The target was a bacterial cysteine-rich CPCC domain-containing protein, possibly just one domain of it. Its site combined a patch of strands and loops with the face of a helix near the C-terminus.

Target sequence: MSPASSLTARMNCPCCGYPTLPERNAYEICELCNWEDDGQDEENAEEVCGGPNSDYSLAEARKNFKLYRVMYAPERDQRITGRDSPLEYDTKGRLMAAFESMLGGEQVSRAELEAEIERLERLLQDETTRQVREYERKHSGA

The starting design was a helical minibinder of 82 residues: SLEEIKETLEKIIEKNEDLKKTKMKVAFEIVRALADFYKSNDLDKEERKEIQQIKKSALKEVGFEGKERQIVISLFKKLVKQ

Backbone model:
Amino acid sequence: MSPASSLTARMNCPCCGYPTLPERNAYEICELCNWEDDGQDEENAEEVCGGPNSDYSLAEARKNFKLYRVMYAPERDQRITGRDSPLEYDTKGRLMAAFESMLGGEQVSRAELEAEIERLERLLQDETTRQVREYERKHSGA
Amino acid sequence: SLEEIKETLEKIIEKNEDLKKTKMKVAFEIVRALADFYKSNDLDKEERKEIQQIKKSALKEVGFEGKERQIVISLFKKLVKQ
């Protein structure tokens, strides 16, 4: 979720339910579950639409996120890494907890929670950058 | 512009047919160019939707459909997120 700057302006991802999208139905990619929002929602959640989310329905992606913190089933995960790294998995857990704390009216100030969320999002982005650089390094020589 | 990225993808495909590179290497060049375009431009919803069709068409042209295309789509998502 690169373009959004304010948590109050965010929309909830239809797959994971967290405020990770700057707007709905705009082909934004959720940082937590990796769902690309092509506008699917409750009315067609069981359909496999075959677009940016491949052979996953929204309903299946939701189920996988609850189990694995990503839209993919482990046996069918076709990402170049094959799975989230341990860093990604842990960081996603902390990020989910931070989002939930914002909703719960926590003692920690909202500004501190927003700063923590931004920090965790940068950690996910940095890990993705590292993974891409590693892939490119391994494949640049042939 | 959308016209410029289409032209860029055509050149990538033509050049790599001449060099007989593997289709995975060609697909990576395609999705890297698309991801850079996606990130470097202030695209609206309609433009992002058009890019989905451009991506699908370019990948099909180099032989990616079905499950093989899933691999390349996942790579595109990582490139956009970095």

All structures and binding outcomes here were computed, not measured. Mutated residues belong to the binder, and the residues they touch belong to the target.

## Step 1: R48Y + Q52N + L75F

In binder helix 3, Arg48 hydrogen-bonded to the target's Ala26 backbone and formed a salt bridge with Glu28, Gln52 hydrogen-bonded to Glu36, and both lay against Tyr27. Leu75, in helix 4, touched Ile80. With these mutations, predicted binding fell sharply. No reliable complex emerged, possibly because the polar links of helix 3 were disrupted.

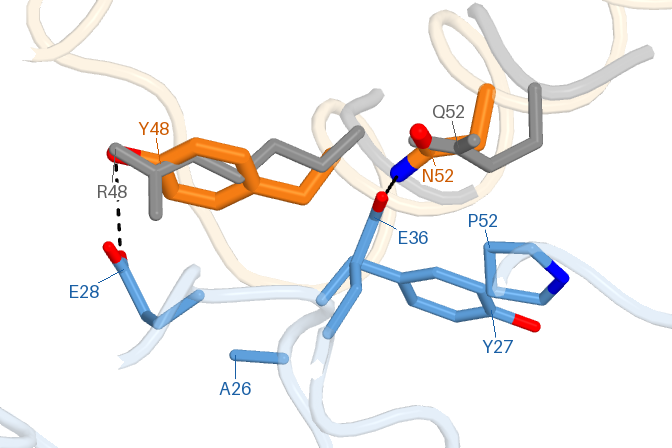
R48Y and Q52N near target Ala26, Tyr27, Glu28 and Glu36, with old side chains gray, new ones orange and target residues blue. The close-ups each come from a single predicted structure, whose polar contacts are dashed; the discussion ignores those that don't recur across predictions.

## Step 2: K78E

Lys78, in helix 4, rested on the target's Ile80 and Thr128 and hydrogen-bonded to Gln131, close to the like-charged Arg79. K78E left a weaker predicted binder. Glutamate touched only Arg79, and the binder's Ile71 and Ser74 lost their contacts. The lost packing probably outweighed any benefit of reversing the charge.

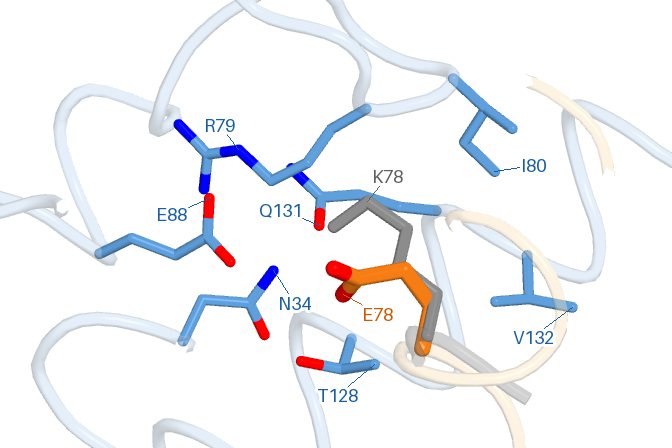
K78E among target Arg79, Ile80, Glu88, Thr128 and Gln131.

## Step 3: Y38W

Tyr38, in helix 2, hydrogen-bonded to the backbone of target Tyr27. Modelled binding held steady, and the mutation was not kept. Tryptophan leaned on Tyr27 instead, so ring packing may have compensated for the bond.

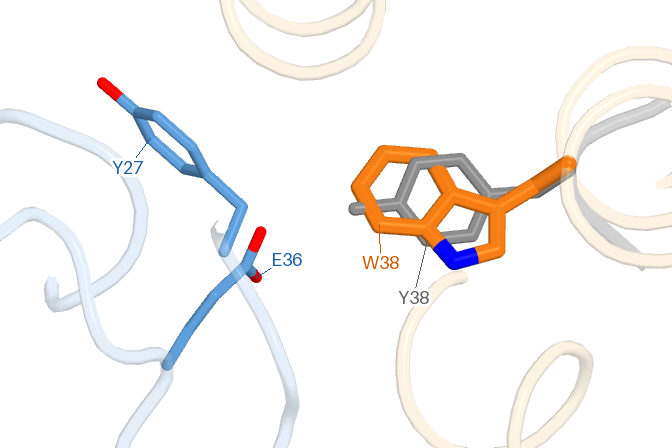
Y38W beside target Tyr27 and Glu36.

## Step 4: R32M + Q52E + L75Q

Arg32, in helix 2, formed a salt bridge with target Glu136; Gln52 met Tyr27 and Glu36, and Leu75 met Ile80. The trio made the binder bind far worse in the prediction, with no dependable pose. Losing a salt bridge, placing an acid beside Glu36 and making a hydrophobic contact polar could each have contributed.

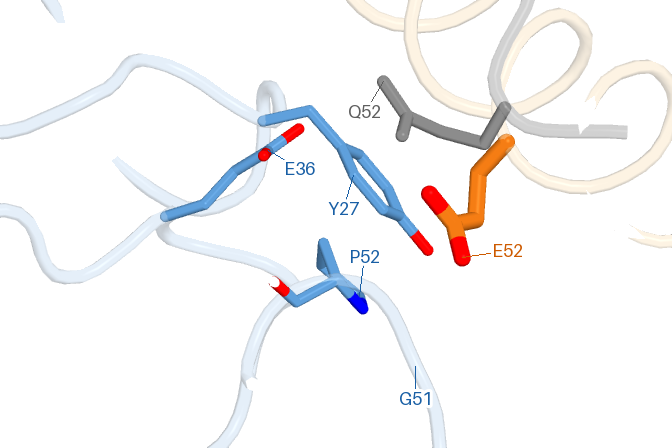
Q52E near target Tyr27 and Glu36.

## Step 5: L79N

Leu79, in helix 4, sat against Val132 on the target helix. L79N was expected to lower affinity. Asparagine scarcely reached Val132, which the binder's Gln82 also lost. Despite new contacts near target His139, a short polar side chain seemed a poor match for this hydrophobic spot.

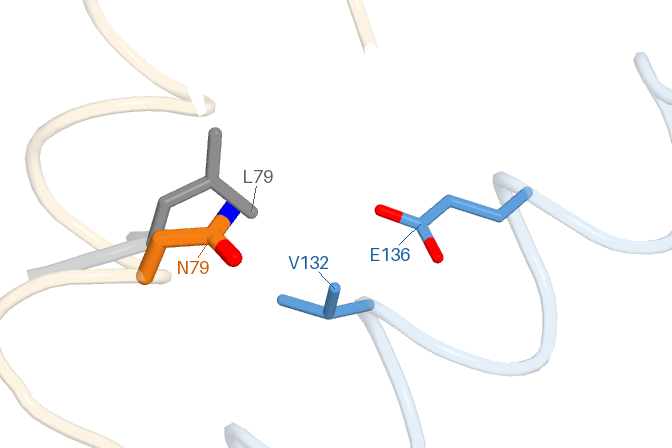
L79N beside target Val132 and Glu136.

## Step 6: K49V

Lys49, in helix 3, lay against target Tyr27. With valine there, predicted binding went down. Valine still touched the ring, but the binder's Arg48 no longer did. A short, branched residue may have supported this cluster, and its helix, less well.

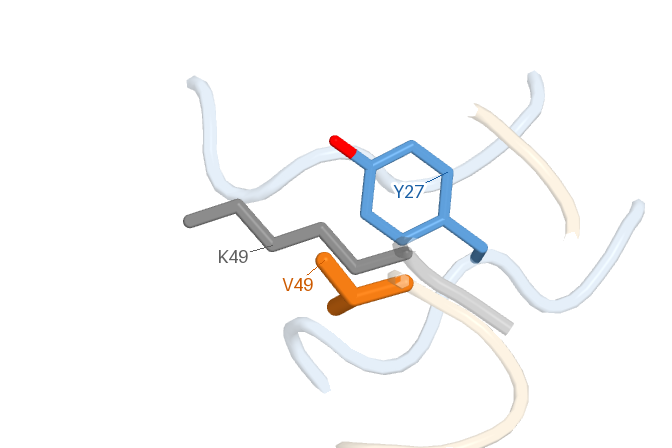
K49V beside target Tyr27.

## Step 7: K81L

Lys81, at the end of helix 4, touched target Ile29 and hydrogen-bonded to Asn34. K81L gave a stronger predicted binder and became the best design so far. Leucine gave up the bond but packed against both Ile29 and Glu31, suggesting that nonpolar coverage mattered more here.

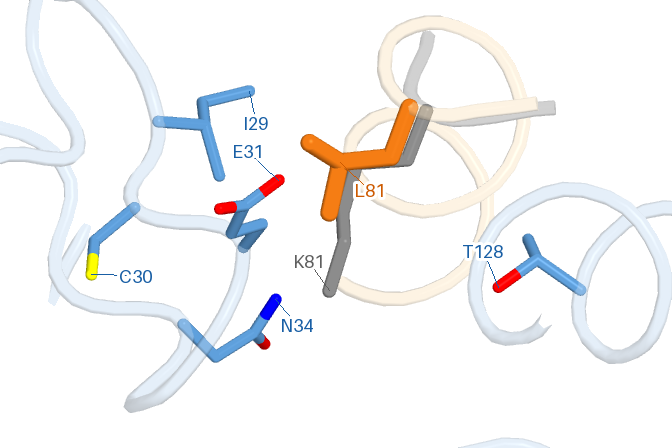
K81L among target Ile29, Cys30, Glu31 and Asn34.

## Step 8: K25Q + Y38F + R48Q

In the best design so far, Lys25 of helix 2 touched target Ala142, Tyr38 hydrogen-bonded to Glu36 and the Tyr27 backbone, and Arg48 engaged Ala26, Tyr27 and Glu28. Computed binding deteriorated greatly, and no pose could be trusted. Removing the tyrosine hydroxyl and the arginine charge together plausibly loosened the grip on this acidic patch.

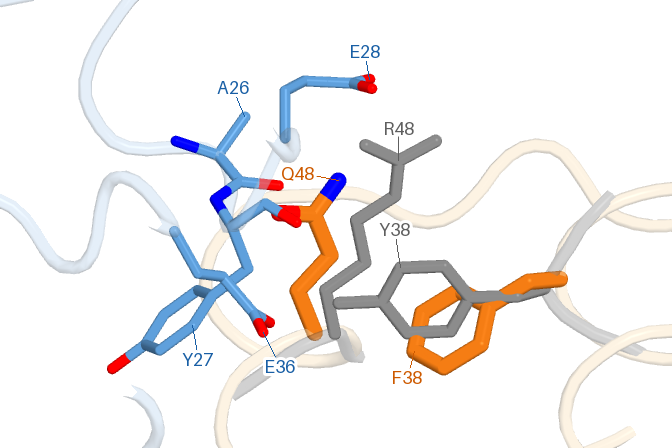
R48Q and Y38F, laid onto the earlier design's pose, near target Ala26, Tyr27, Glu28 and Glu36.

## Step 9: Q70D + F76Y + Q82A

In helix 4, Gln70 touched target Ser54 and Gln78, while Phe76 only grazed Ile29. The terminal Gln82 rested on Thr128 and Thr129. The set made no real difference to predicted binding and was dropped. Asp70 retained just Ser54, Tyr76 stayed marginal, and the Ala82 backbone bonded to Gln125. Gains and losses elsewhere may have balanced out.

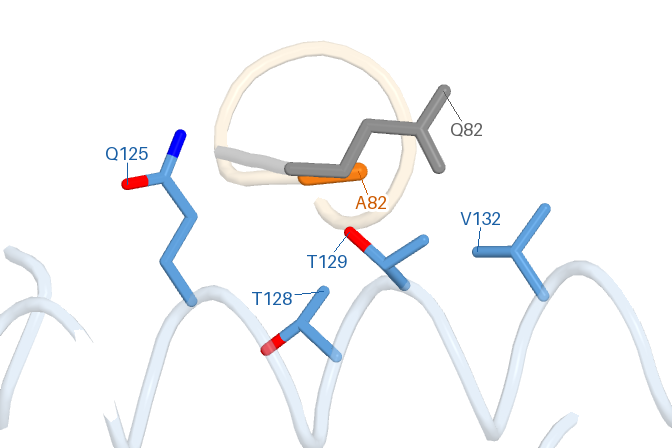
Q82A near target Gln125, Thr128 and Thr129.

## Step 10: F28H + K45F + K78R

Phe28, in helix 2, touched target Glu136, and Lys45, in helix 3, touched Asn25 and Ala26. Lys78 still met Ile80, Thr128 and Gln131. The combination was expected to lower affinity greatly. Yet His28 hydrogen-bonded to Glu136, Phe45 reached Tyr27, and Arg78 gained a salt bridge to Glu88, though it lost Ile80 and remained near Arg79. These contacts did not explain so large a drop.

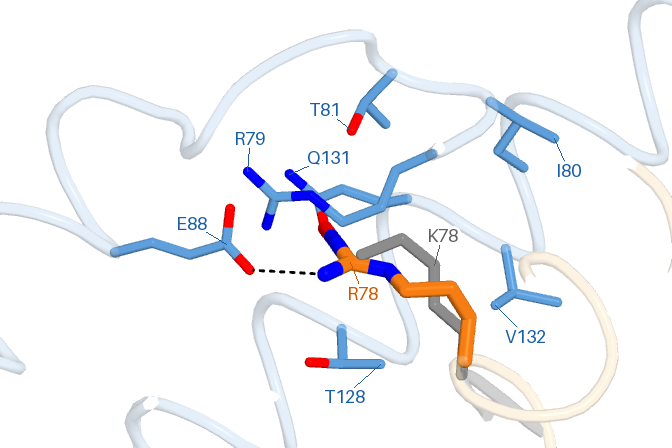
K78R among target Arg79, Ile80, Glu88, Thr128 and Gln131.

## Step 11: V72A

Val72, in helix 4, had no stable contact with the target. When it became alanine, predicted binding stayed flat, and valine was retained. Alanine made no lasting contact either, consistent with a position outside the interface.

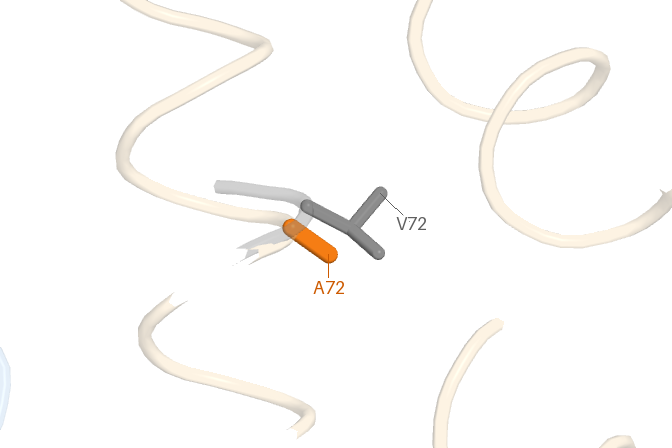
V72A, with no target residue close enough to be drawn.

## Step 12: Q82A

Gln82, whose side chain lay by target Thr128 and Thr129, was now changed alone. Q82A left an equally good binder in the model and was not adopted. Alanine kept Thr128 and bonded to Gln125 through its backbone, which needs no particular side chain.

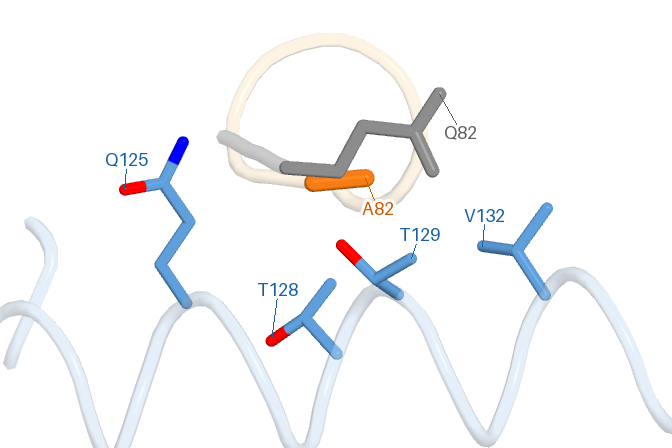
Q82A beside target Gln125, Thr128, Thr129 and Val132.

## Step 13: K78L

Lys78 touched target Ile80 and Thr128 and bonded to Gln131, with Arg79 nearby. Predicted binding held level, so lysine stayed. Leucine lost the bond but packed against Arg79, Ile80 and Thr128. Unlike glutamate, it preserved the packing, which probably explained why it was tolerated.

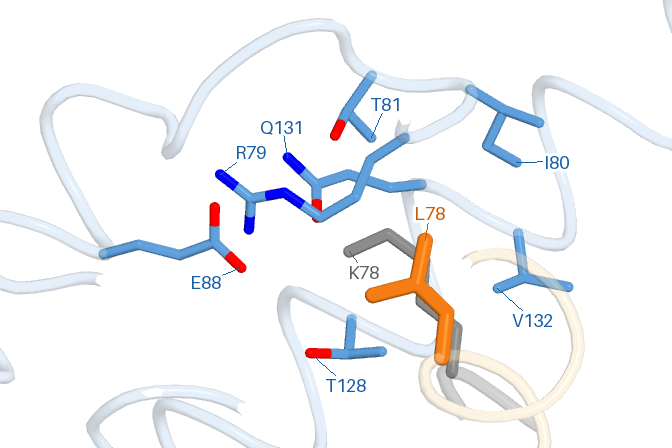
K78L among target Arg79, Ile80, Thr128 and Gln131.

## Step 14: F28Y + S74A + K78L

Phe28 touched target Glu136, Ser74 of helix 4 touched Arg79, and Lys78 met Ile80, Thr128 and Gln131. Together the mutations improved predicted binding, giving the new best design so far. Tyr28 packed against Tyr135 and Glu136 and hydrogen-bonded to the latter, Ala74 met Gln78 and Arg79, and Leu78 met Arg79 and Thr128. Since K78L alone had been neutral, the gain probably involved one or both of the others.

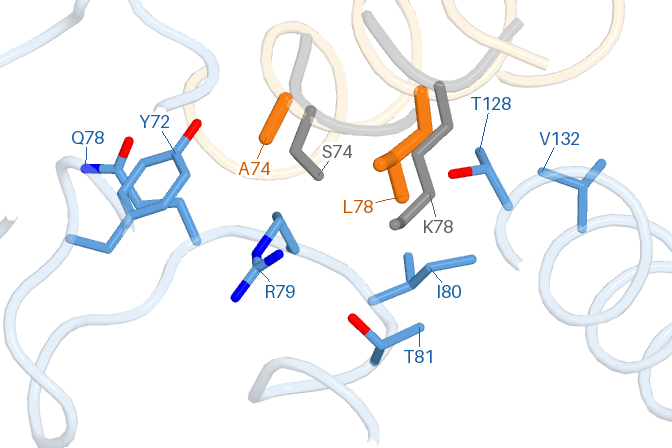
K78L and S74A near target Gln78, Arg79, Ile80 and Thr128.

## Step 15: Y28M + R32L + K77M

Tyr28 and Arg32 both held target Glu136. Lys77, in helix 4, lay on Ile29 and hydrogen-bonded to Asn53 and the backbones of Asn34 and Pro52. The change was expected to cut affinity severely, and no credible complex formed. None of the nonpolar replacements could supply those bonds, a likely cause.

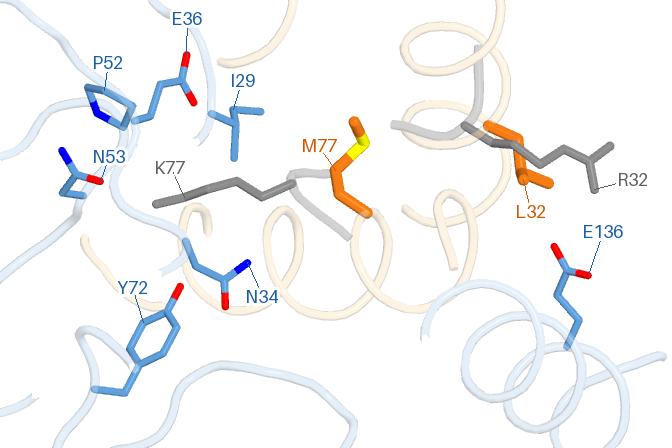
K77M and R32L, laid onto the earlier design's pose, near target Asn34, Pro52, Asn53 and Glu136.

## Step 16: E68P

Glu68, early in helix 4, made no persistent target contact. With proline there, modelled binding went down. Proline made none either, so contacts offered no explanation; its rigid backbone may have disturbed the helix.

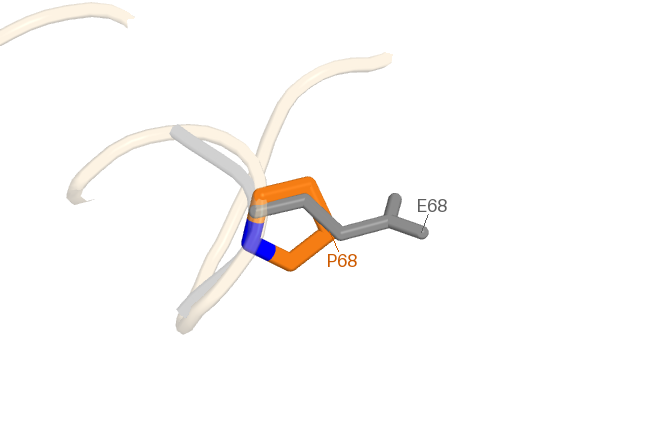
E68P, with no target residue near enough to be drawn.

## Step 17: K49I + F76Y + V80A

Lys49 touched target Tyr27, Phe76 brushed Ile29 and Glu36, and Val80, in helix 4, rested on Ile29. The mutations left a far weaker predicted binder with no reliable pose. F76Y had appeared in a neutral set, so suspicion fell more on another branched residue at position 49 and reduced coverage of Ile29.

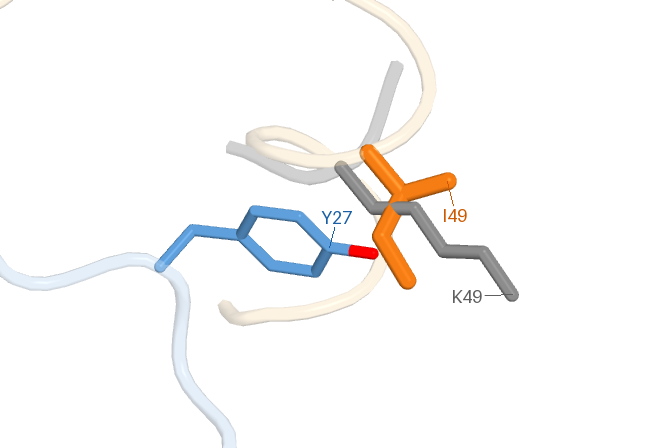
K49I, laid onto the earlier design's pose, beside target Tyr27.

## Step 18: Q82A

Gln82 now touched target Thr128, Thr129 and Val132, with its backbone bonded to Gln125. Computed binding again held steady, and glutamine stayed. Alanine kept all but Val132, suggesting that the long side chain added little.

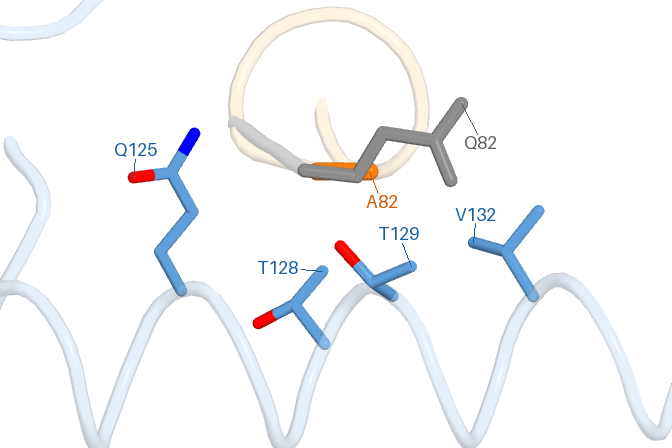
Q82A near target Gln125, Thr128, Thr129 and Val132.

## What the predictions favored

The best design came from step 14 and carried F28Y + S74A + K78L + K81L. It was predicted to bind far better than the start, with a confidently modelled interface.

Final sequence: SLEEIKETLEKIIEKNEDLKKTKMKVAYEIVRALADFYKSNDLDKEERKEIQQIKKSALKEVGFEGKERQIVIALFKLLVLQ

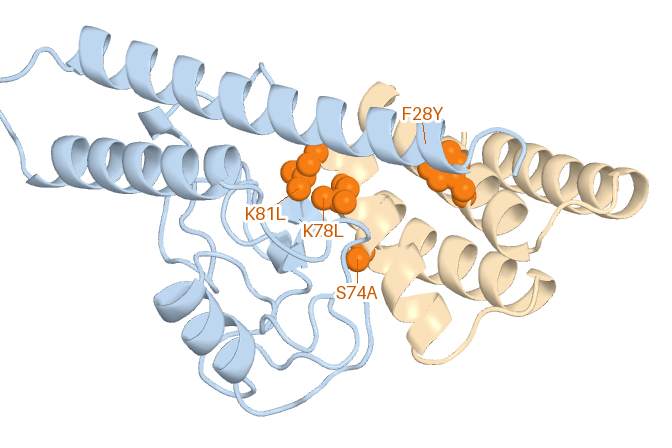
The final complex, with the target pale blue, the binder pale orange and side chains that differ from the start as orange spheres.

The predictions favored nonpolar packing from binder helix 4: Leu81 and Val80 on target Ile29, Leu79 on Val132 and Leu75 on Ile80. Only positions 79 and 81 among these were tested alone. Leucine was tolerated at binder position 78, and Ala74 and Tyr28 belonged to an improving set.

Around that packing, they favored keeping the binder's polar anchors: Arg48 for target Glu28, Gln52 for Glu36, Arg32 and Tyr28 for Glu136, and Lys77 for Asn34, Pro52 and Asn53. The evidence for these came from combined mutations. Target Tyr27 was best served by the long Lys49, with tyrosine or tryptophan at binder position 38.

Binder positions 72 and 82 accepted alanine. The predictions argued against glutamate at 78, asparagine at 79, short branched residues at 49, proline at 68, and removing several polar anchors at once.